Designing a minibinder against a Clostridiales L,D-transpeptidase

A methionine on one of the target's helices is the most distinctive residue of this site, offering a flexible, greasy side chain among polar neighbours. The target is an L,D-transpeptidase family protein from a Clostridiales bacterium, possibly a single domain of it, and the binder has 75 residues arranged mainly in two helices. All structures and binding effects described here are computed, not measured in a laboratory.

Target sequence: MKLMIIKSRRVLHLLENEKSRFVCPIALGREPLGTKKMEGDGKTPEGIYHICLVKADGKYGRSLGLDYPSAQDAMSAFNEGRIDEQTLEAINLAHAQSRRPPWGTPLGGEIYIHEGGTDSDWTAGCIAVSPSDMDEIYPIWERITQVVIVA

Starting binder: RRRYRLSEREQRQIRRLSRFVRRLARPQNRIFREHLRAYRTGSPAYGRTKRRFRRGPPASLRLRADAVERIFAGQ

The two are predicted to dock like this:
Amino acid sequence: MKLMIIKSRRVLHLLENEKSRFVCPIALGREPLGTKKMEGDGKTPEGIYHICLVKADGKYGRSLGLDYPSAQDAMSAFNEGRIDEQTLEAINLAHAQSRRPPWGTPLGGEIYIHEGGTDSDWTAGCIAVSPSDMDEIYPIWERITQVVIVA
Amino acid sequence: RRRYRLSEREQRQIRRLSRFVRRLARPQNRIFREHLRAYRTGSPAYGRTKRRFRRGPPASLRLRADAVERIFAGQ
């Protein structure tokens, strides 16, 4: 199964065999236009991610941590001079080993899908879903092979 | 709980978007894996594979946003 987050529509779809089996509203980062480029920019990242951390008791409740920054995020940042080569290689190595990438770089980290209100874009870059909608996602997180976030 | 009933058109739009994203990801995943293998093995190909990966995907997330708009506009 896959999650597909469509930022421009403020929705999350649960896909099975490319068919939407469930859809819910979401809230984005307070700067909803454009992909995340740096820690503190308030933007929700765009790209292909994976669940790498699961918390039953995160700050806002149940939380699914994404492996932001991706290798593609890191290469784009390196080409634009936002990170150095040592930082790029550390992020690449983590993805190569299927580990959580370092979250202490200039790109930031700690991007979750977590419980919270969906009436406005209020996060620092995480994706908020209602607790009742999280009831549909959290129990099956191990079957979610990708989290795709598009504009 | 909320069971959003997508029309056949909406399901078709979501299927098109899913396939579009997959088609963009496949070449970049291959280029990334080749670069990673060259890194792990100390291969003399490392410089070439790094340069291929640095060129980046022709399909940035910006280009995917444009395709998303076309898919939902009924293209």

The binder's first helix runs across the target's strands and on to a helical region, while its second reaches that methionine, target Met75, and returns to the strands. Each variant changes binder residues in the current lead, initially the starting design, and is compared with that lead.

Variant 1 changes tyrosine 46 to asparagine in the second helix, where the tyrosine hydrogen-bonds to target Glu89. Predicted affinity decreases, and the change is dropped. Asn46 makes no lasting contact, probably because it is too short to reach the glutamate. Binder Arg54 also trades its side-chain hydrogen bond to target Asn79 for a salt bridge with target Glu85.

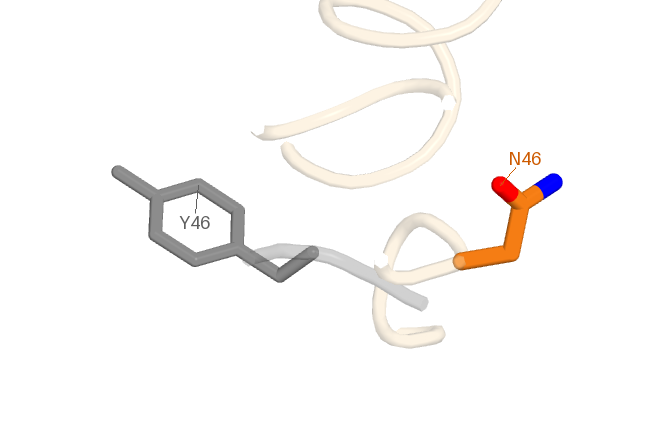
Tyrosine 46 to asparagine, with the old binder overlaid on the new pose and no target residue near enough to draw; close-ups show old side chains in gray, new ones in orange and target residues in blue. These views use one predicted model apiece and draw its polar contacts as dashes; the discussion ignores those that don't recur across predictions.

Variant 2 changes valine 21 to glycine, glutamine 28 to phenylalanine and phenylalanine 72 to tryptophan. Val21 rests on target Ile48 and Val148, Gln28 grazes target Gln72, and Phe72 lies against target Ile6 and Arg9. Computed binding goes down sharply, with no reliable placement of the binder. Glycine removes a hydrophobic side chain and may loosen the first helix, although any of these changes could be responsible.

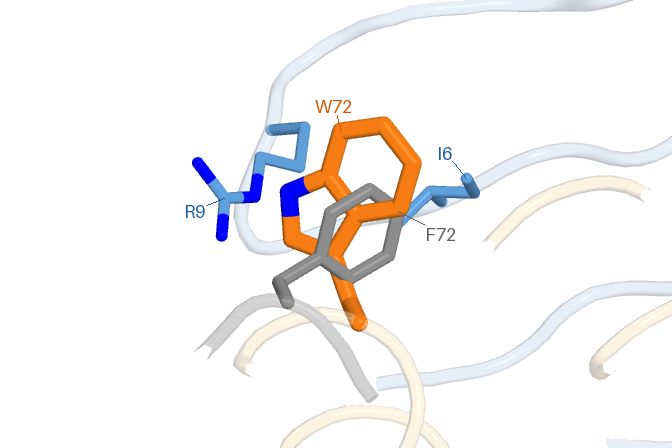
Phenylalanine 72 to tryptophan, overlaid on the earlier pose, with target Ile6 and Arg9.

Variant 3 changes arginine 19 to isoleucine, arginine 22 to phenylalanine and tyrosine 46 to arginine. Both original arginines form salt bridges with target Glu18, and the tyrosine bonds to target Glu89. The set is predicted to destabilize the complex greatly and leaves the pose uncertain. Hydrophobic replacements cannot pair with Glu18, which plausibly adds to the cost of losing Tyr46.

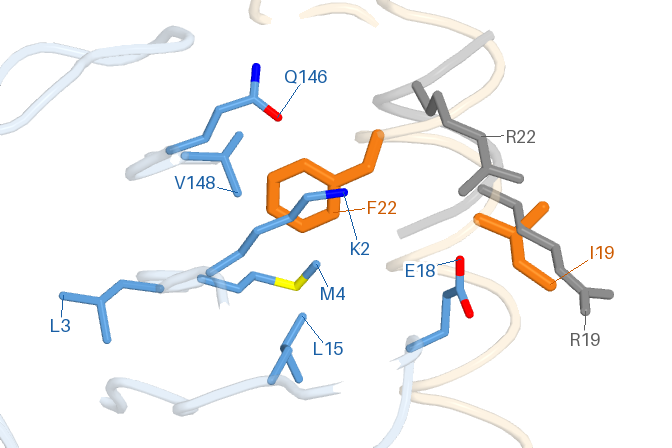
Arginine 19 to isoleucine and arginine 22 to phenylalanine, with target residues including Met4, Leu15 and Glu18.

Variant 4 changes leucine 6 to phenylalanine, tyrosine 46 to leucine and phenylalanine 53 to leucine. Leu6, in the opening loop, touches target His13 and Val23; Tyr46 bonds to target Glu89; Phe53 covers target Ala71 and Met75. This is expected to reduce affinity, and no trustworthy pose emerges. Leucine cannot supply the tyrosine's hydrogen bond, which may be part of the reason.

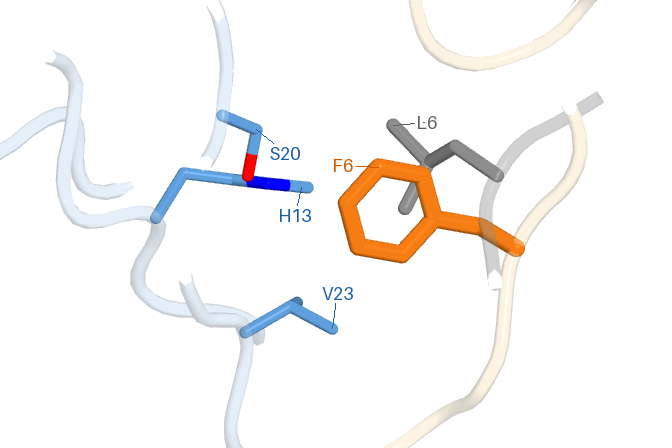
Leucine 6 to phenylalanine, with target His13, Ser20 and Val23.

Variant 5 changes tyrosine 46 to histidine and phenylalanine 53 to leucine, altering the partners of target Glu89 and of target Ala71 and Met75. Predicted affinity decreases steeply, and the binder's position is unresolved. Histidine can donate a hydrogen bond but has less reach than tyrosine, a possible explanation that this pair cannot isolate.

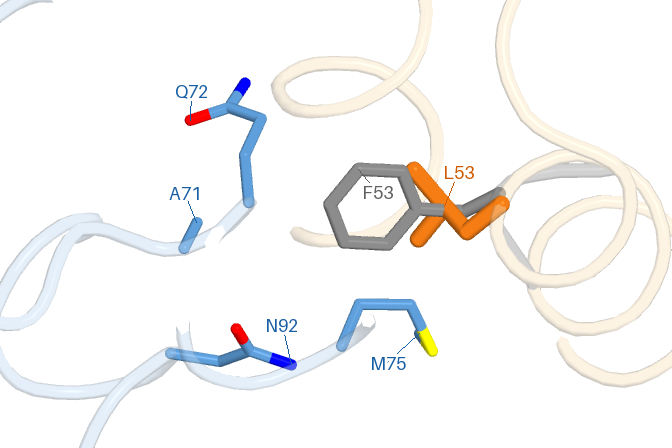
Phenylalanine 53 to leucine, overlaid on the earlier pose, with target Ala71, Gln72, Met75 and Asn92.

Variant 6 changes leucine 36 to methionine, tyrosine 46 to arginine and arginine 64 to methionine. Leu36 meets target Ala96, Tyr46 bonds to target Glu89, and Arg64 brushes target Gly47. Computed binding falls a long way, without a dependable pose. Arginine might seem a natural partner for a glutamate, but its flexible chain may substitute poorly for a rigid ring; the other changes could also contribute.

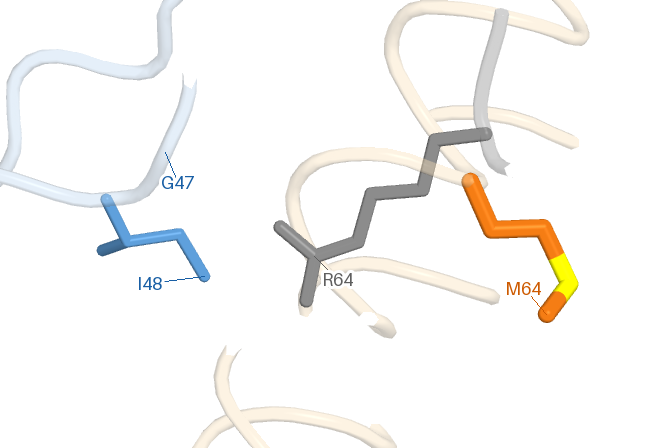
Arginine 64 to methionine, overlaid on the earlier pose, with target Gly47 and Ile48.

Variant 7 changes phenylalanine 53 to leucine, arginine 54 to glutamine and alanine 65 to serine, all in the second helix. Phe53 covers target Ala71 and Met75, Arg54 touches target Met75 and Phe78 and hydrogen-bonds to target Asn79, and Ala65 skims target Ala151. Predicted affinity is essentially unchanged, so the starting design remains the current lead. Leu53 still meets Met75, Gln54 preserves the arginine's contacts, and Ser65 stays peripheral. This tolerance suggests that replacing Tyr46 was the larger problem in variant 5.

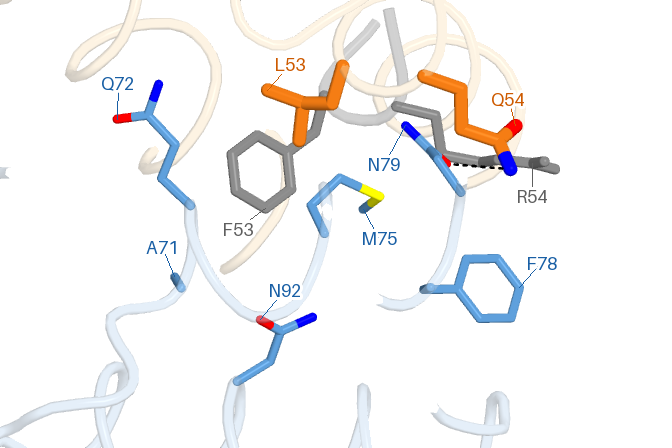
Phenylalanine 53 to leucine and arginine 54 to glutamine, with target residues including Met75, Phe78 and Asn79.

Variant 8 changes leucine 6 to valine, serine 18 to asparagine and proline 57 to alanine. Leu6 touches target His13 and Val23, Ser18 only grazes target Met4, Leu15 and Glu18, and Pro57 has no persistent partner. The combination is expected to enhance affinity and becomes the current lead. Val6 adds target Ser20 to its contacts, Asn18 hydrogen-bonds to target Lys2 and settles against Met4 and Leu15, and Ala57 meets target Gln72 and Met75. Removing proline may also steady the second helix, but the credit cannot be divided.

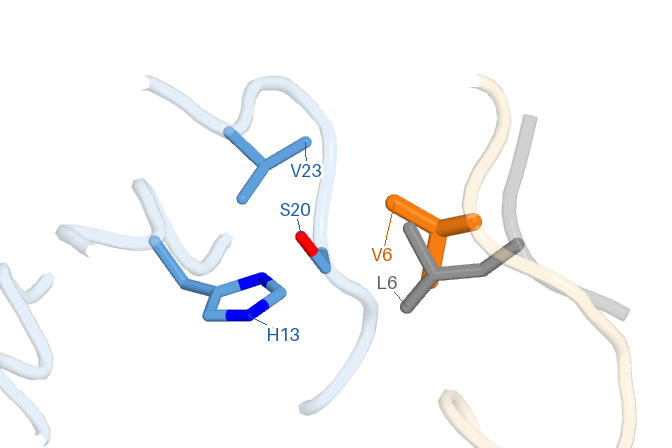
Leucine 6 to valine, with target His13, Ser20 and Val23.

Variant 9 changes glutamate 10 to aspartate, at a first-helix position with no steady target contact. Computed binding goes down drastically, and the pose becomes unreliable. The contacts do not explain this; aspartate's poorer fit in helices is one possibility.

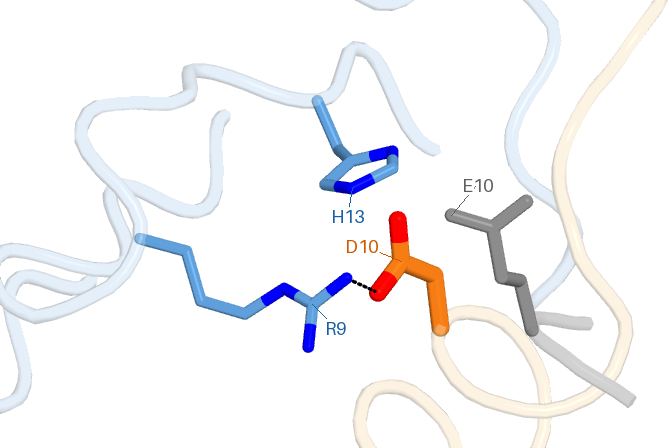
Glutamate 10 to aspartate, with target Arg9 and His13.

Variant 10 changes alanine 25 to glutamine in the first helix, where the alanine just reaches target Ile48. Predicted affinity holds about level, and the change is not kept. Gln25 lies against Ile48 and hydrogen-bonds to target Gln146, but such a bond may merely replace one made with water.

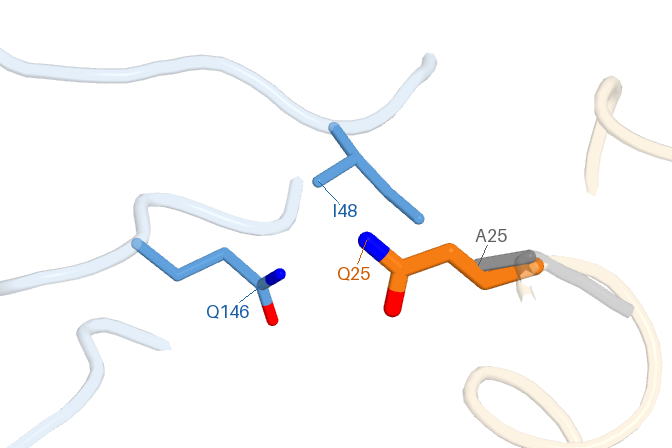
Alanine 25 to glutamine, with target Ile48 and Gln146.

Variant 11 changes arginine 1 to glutamine, tyrosine 39 to alanine and valine 68 to glutamate. Arg1 brushes target Ser132, Tyr39 leans on target Glu89, and Val68 sits against target Val150. These changes are predicted to destabilize the complex severely, and no credible pose remains. Losing the ring and placing a charge against a valine are both plausible causes.

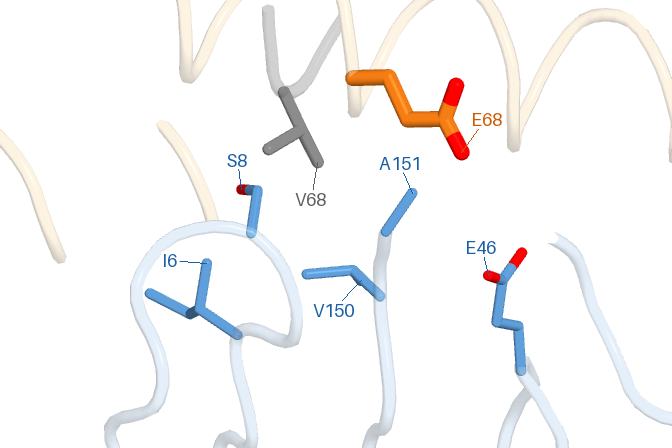
Valine 68 to glutamate, overlaid on the earlier pose, with target residues including Ile6, Glu46 and Val150.

Variant 12 changes leucine 17 to tyrosine, glutamine 28 to phenylalanine and alanine 65 to leucine. Leu17 nestles against target Met4 and Ile6, while Gln28 and Ala65 lightly touch target Gln72 and Ala151, respectively. A large decrease in predicted affinity follows, with the pose in doubt. Every replacement is bulkier, so crowding may contribute.

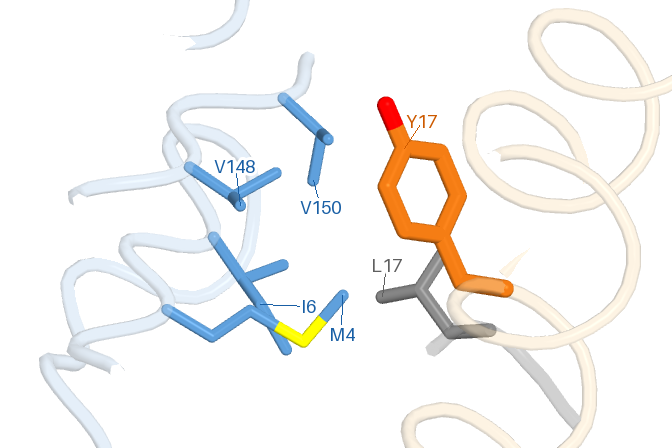
Leucine 17 to tyrosine, with target Met4, Ile6, Val148 and Val150.

Variant 13 changes glutamate 10 to valine and alanine 65 to methionine. Glu10 lacks a steady partner, and Ala65 skims target Ala151. The pair is expected to reduce affinity greatly, and the binder cannot be placed with confidence. The contacts offer little explanation, though valine, like aspartate, suits a helix less well than glutamate.

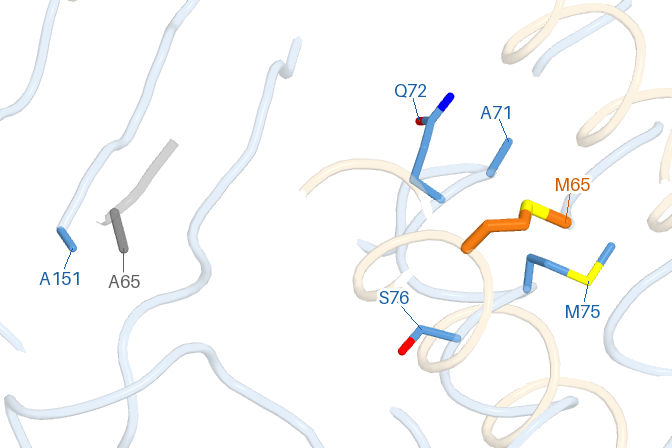
Alanine 65 to methionine, overlaid on the earlier pose, with target residues including Gln72, Met75 and Ala151.

Variant 14 changes tyrosine 4 to histidine and glutamate 10 to arginine. Tyr4, in the opening loop, grazes target Val23, and Glu10 has no lasting contact. Computed binding drops heavily, leaving no convincing pose. Arginine favors helices, so helix preference alone may not explain position 10. The glutamate's charge and reach could matter in this arginine-rich binder, though the change at position 4 clouds the comparison.

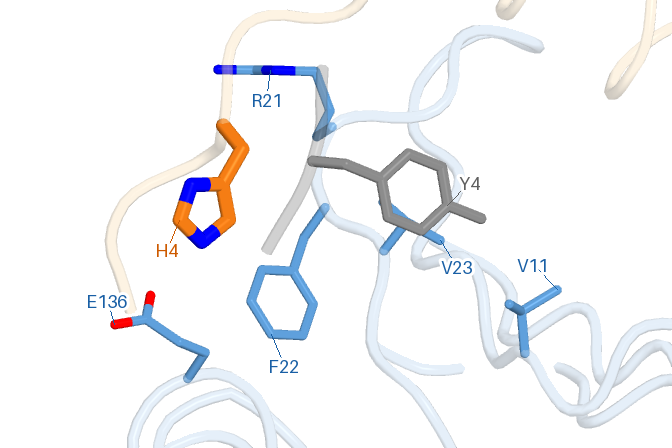
Tyrosine 4 to histidine, overlaid on the earlier pose, with target residues including Arg21, Phe22 and Val23.

Variant 15 changes arginine 64 to glutamine in the second helix, where the arginine only brushes target Gly47 and Ile48. Predicted affinity increases, making this the current lead. Gln64 rests on target Val150; elsewhere, binder His35 gains a hydrogen bond to target Glu89, and binder Leu61 meets target Glu46. A shorter, neutral side chain probably fits more comfortably beside this hydrophobic patch.

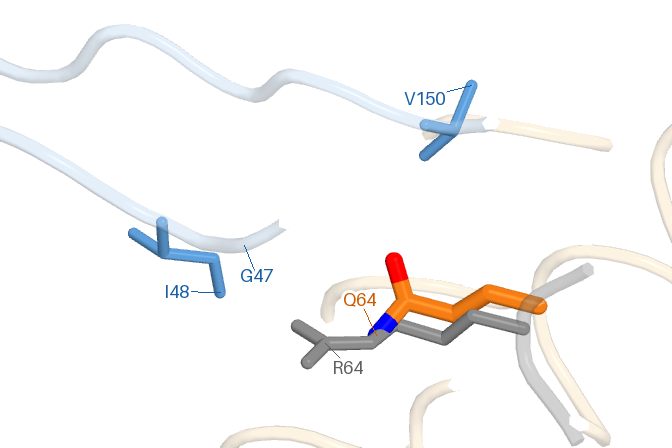
Arginine 64 to glutamine, with target Gly47, Ile48 and Val150.

Variant 16 changes histidine 35 to tyrosine in the first helix, replacing that hydrogen-bond partner of target Glu89. Computed binding hardly moves, and histidine stays. Tyr35 touches and hydrogen-bonds to target Asn92 instead, apparently an even exchange.

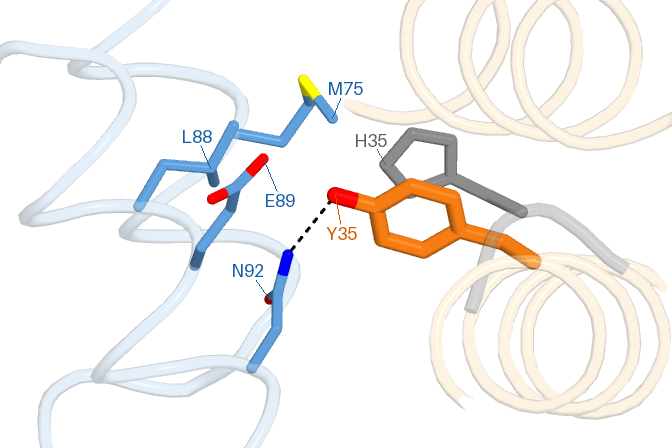
Histidine 35 to tyrosine, with target Met75, Leu88, Glu89 and Asn92.

Variant 17 changes valine 6 to lysine, leucine 17 to valine and tyrosine 46 to asparagine. Val6 touches target His13, Ser20 and Val23; Leu17 meets target Met4 and Ile6; Tyr46 now bonds to target Glu85 as well as Glu89. The set is predicted to destabilize the complex strongly, and the pose is unsettled. Asn46 was unfavorable alone, and disturbing the hydrophobic contacts with the strands may compound that loss.

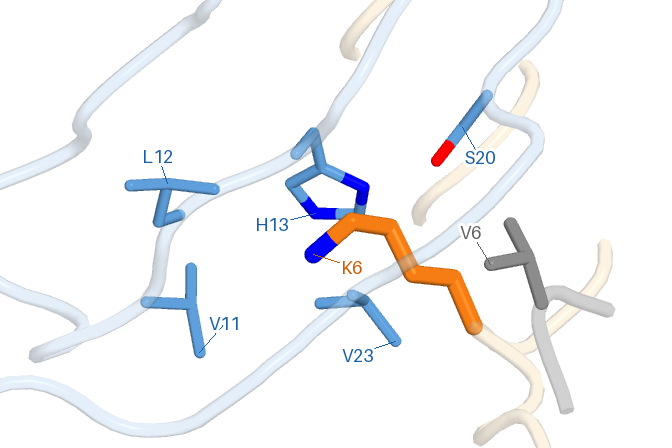
Valine 6 to lysine, overlaid on the earlier pose, with target residues including His13, Ser20 and Val23.

Variant 18 changes proline 58 to methionine and glutamine 75 to aspartate. Pro58, in the second helix, grazes target Ser76, and Gln75, at the binder's end, has no steady partner. The pair is expected to enhance affinity greatly and becomes the current lead. Met58 lies against Ser76, while Asp75 forms a salt bridge with target Arg9. A more regular helix and the new charge pairing could both help, but neither change is tested alone.

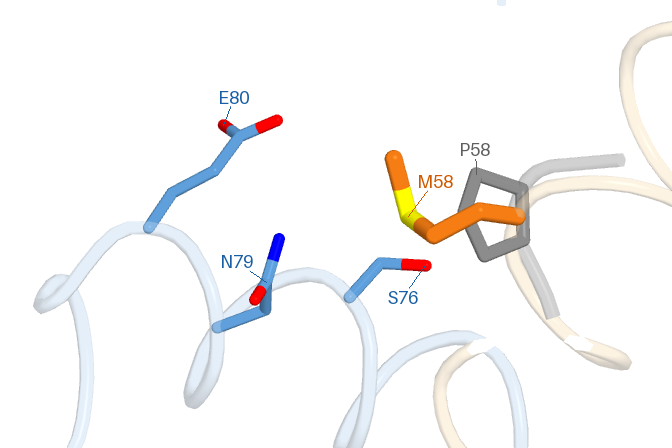
Proline 58 to methionine, with target Ser76, Asn79 and Glu80.

Variant 19 changes leucine 17 to aspartate, arginine 22 to lysine and phenylalanine 53 to methionine. Leu17 meets target Met4 and Ile6, Arg22 pairs with target Glu18, and Phe53 covers target Ala71, Gln72 and Met75. Predicted affinity decreases sharply, with no secure pose. A charge against the hydrophobic strand surface is the likeliest cause, since the other changes are more conservative.

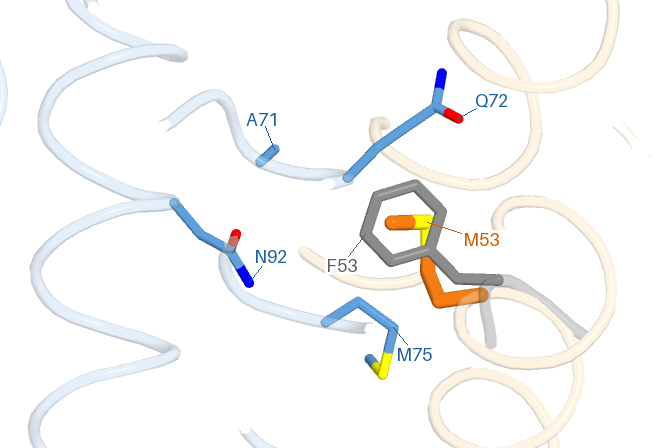
Phenylalanine 53 to methionine, overlaid on the earlier pose, with target Ala71, Gln72, Met75 and Asn92.

The best design overall is variant 18, which carries Val6, Asn18, Ala57, Met58, Gln64 and Asp75. Its predicted binding is far better than the starting design's, and its interface is modelled with confidence.

Final binder: RRRYRVSEREQRQIRRLNRFVRRLARPQNRIFREHLRAYRTGSPAYGRTKRRFRRGAMASLRLQADAVERIFAGD

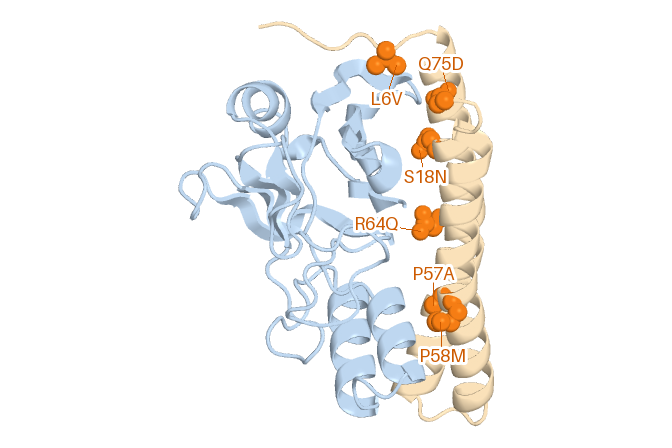
The final complex, with the target in pale blue, the binder in pale orange and side chains that differ from the start as orange spheres.

Against the target's strands, the predictions favor moderately sized hydrophobic binder residues: Val6 by target His13 and Val23, Leu17 by target Met4 and Ile6, Val21 by target Ile48 and Val148, and Val68 by target Val150. Neutral amides suit the edges of this patch, at binder positions 18 and 64. Around target Met75, they favor a hydrophobic side chain at binder position 53, arginine or glutamine at 54 to bond with target Asn79, and a helix without prolines at 57 and 58.

The target's charged residues call for complementary partners on the binder: Tyr46 for target Glu85 and Glu89, Arg19 and Arg22 for target Glu18, and Asp75 for target Arg9. The predictions weigh against replacing binder Tyr46 or Glu10, even though the latter makes no steady contact. They also disfavor charging, removing or greatly enlarging the hydrophobic side chains facing the strands, although that evidence comes only from combined changes.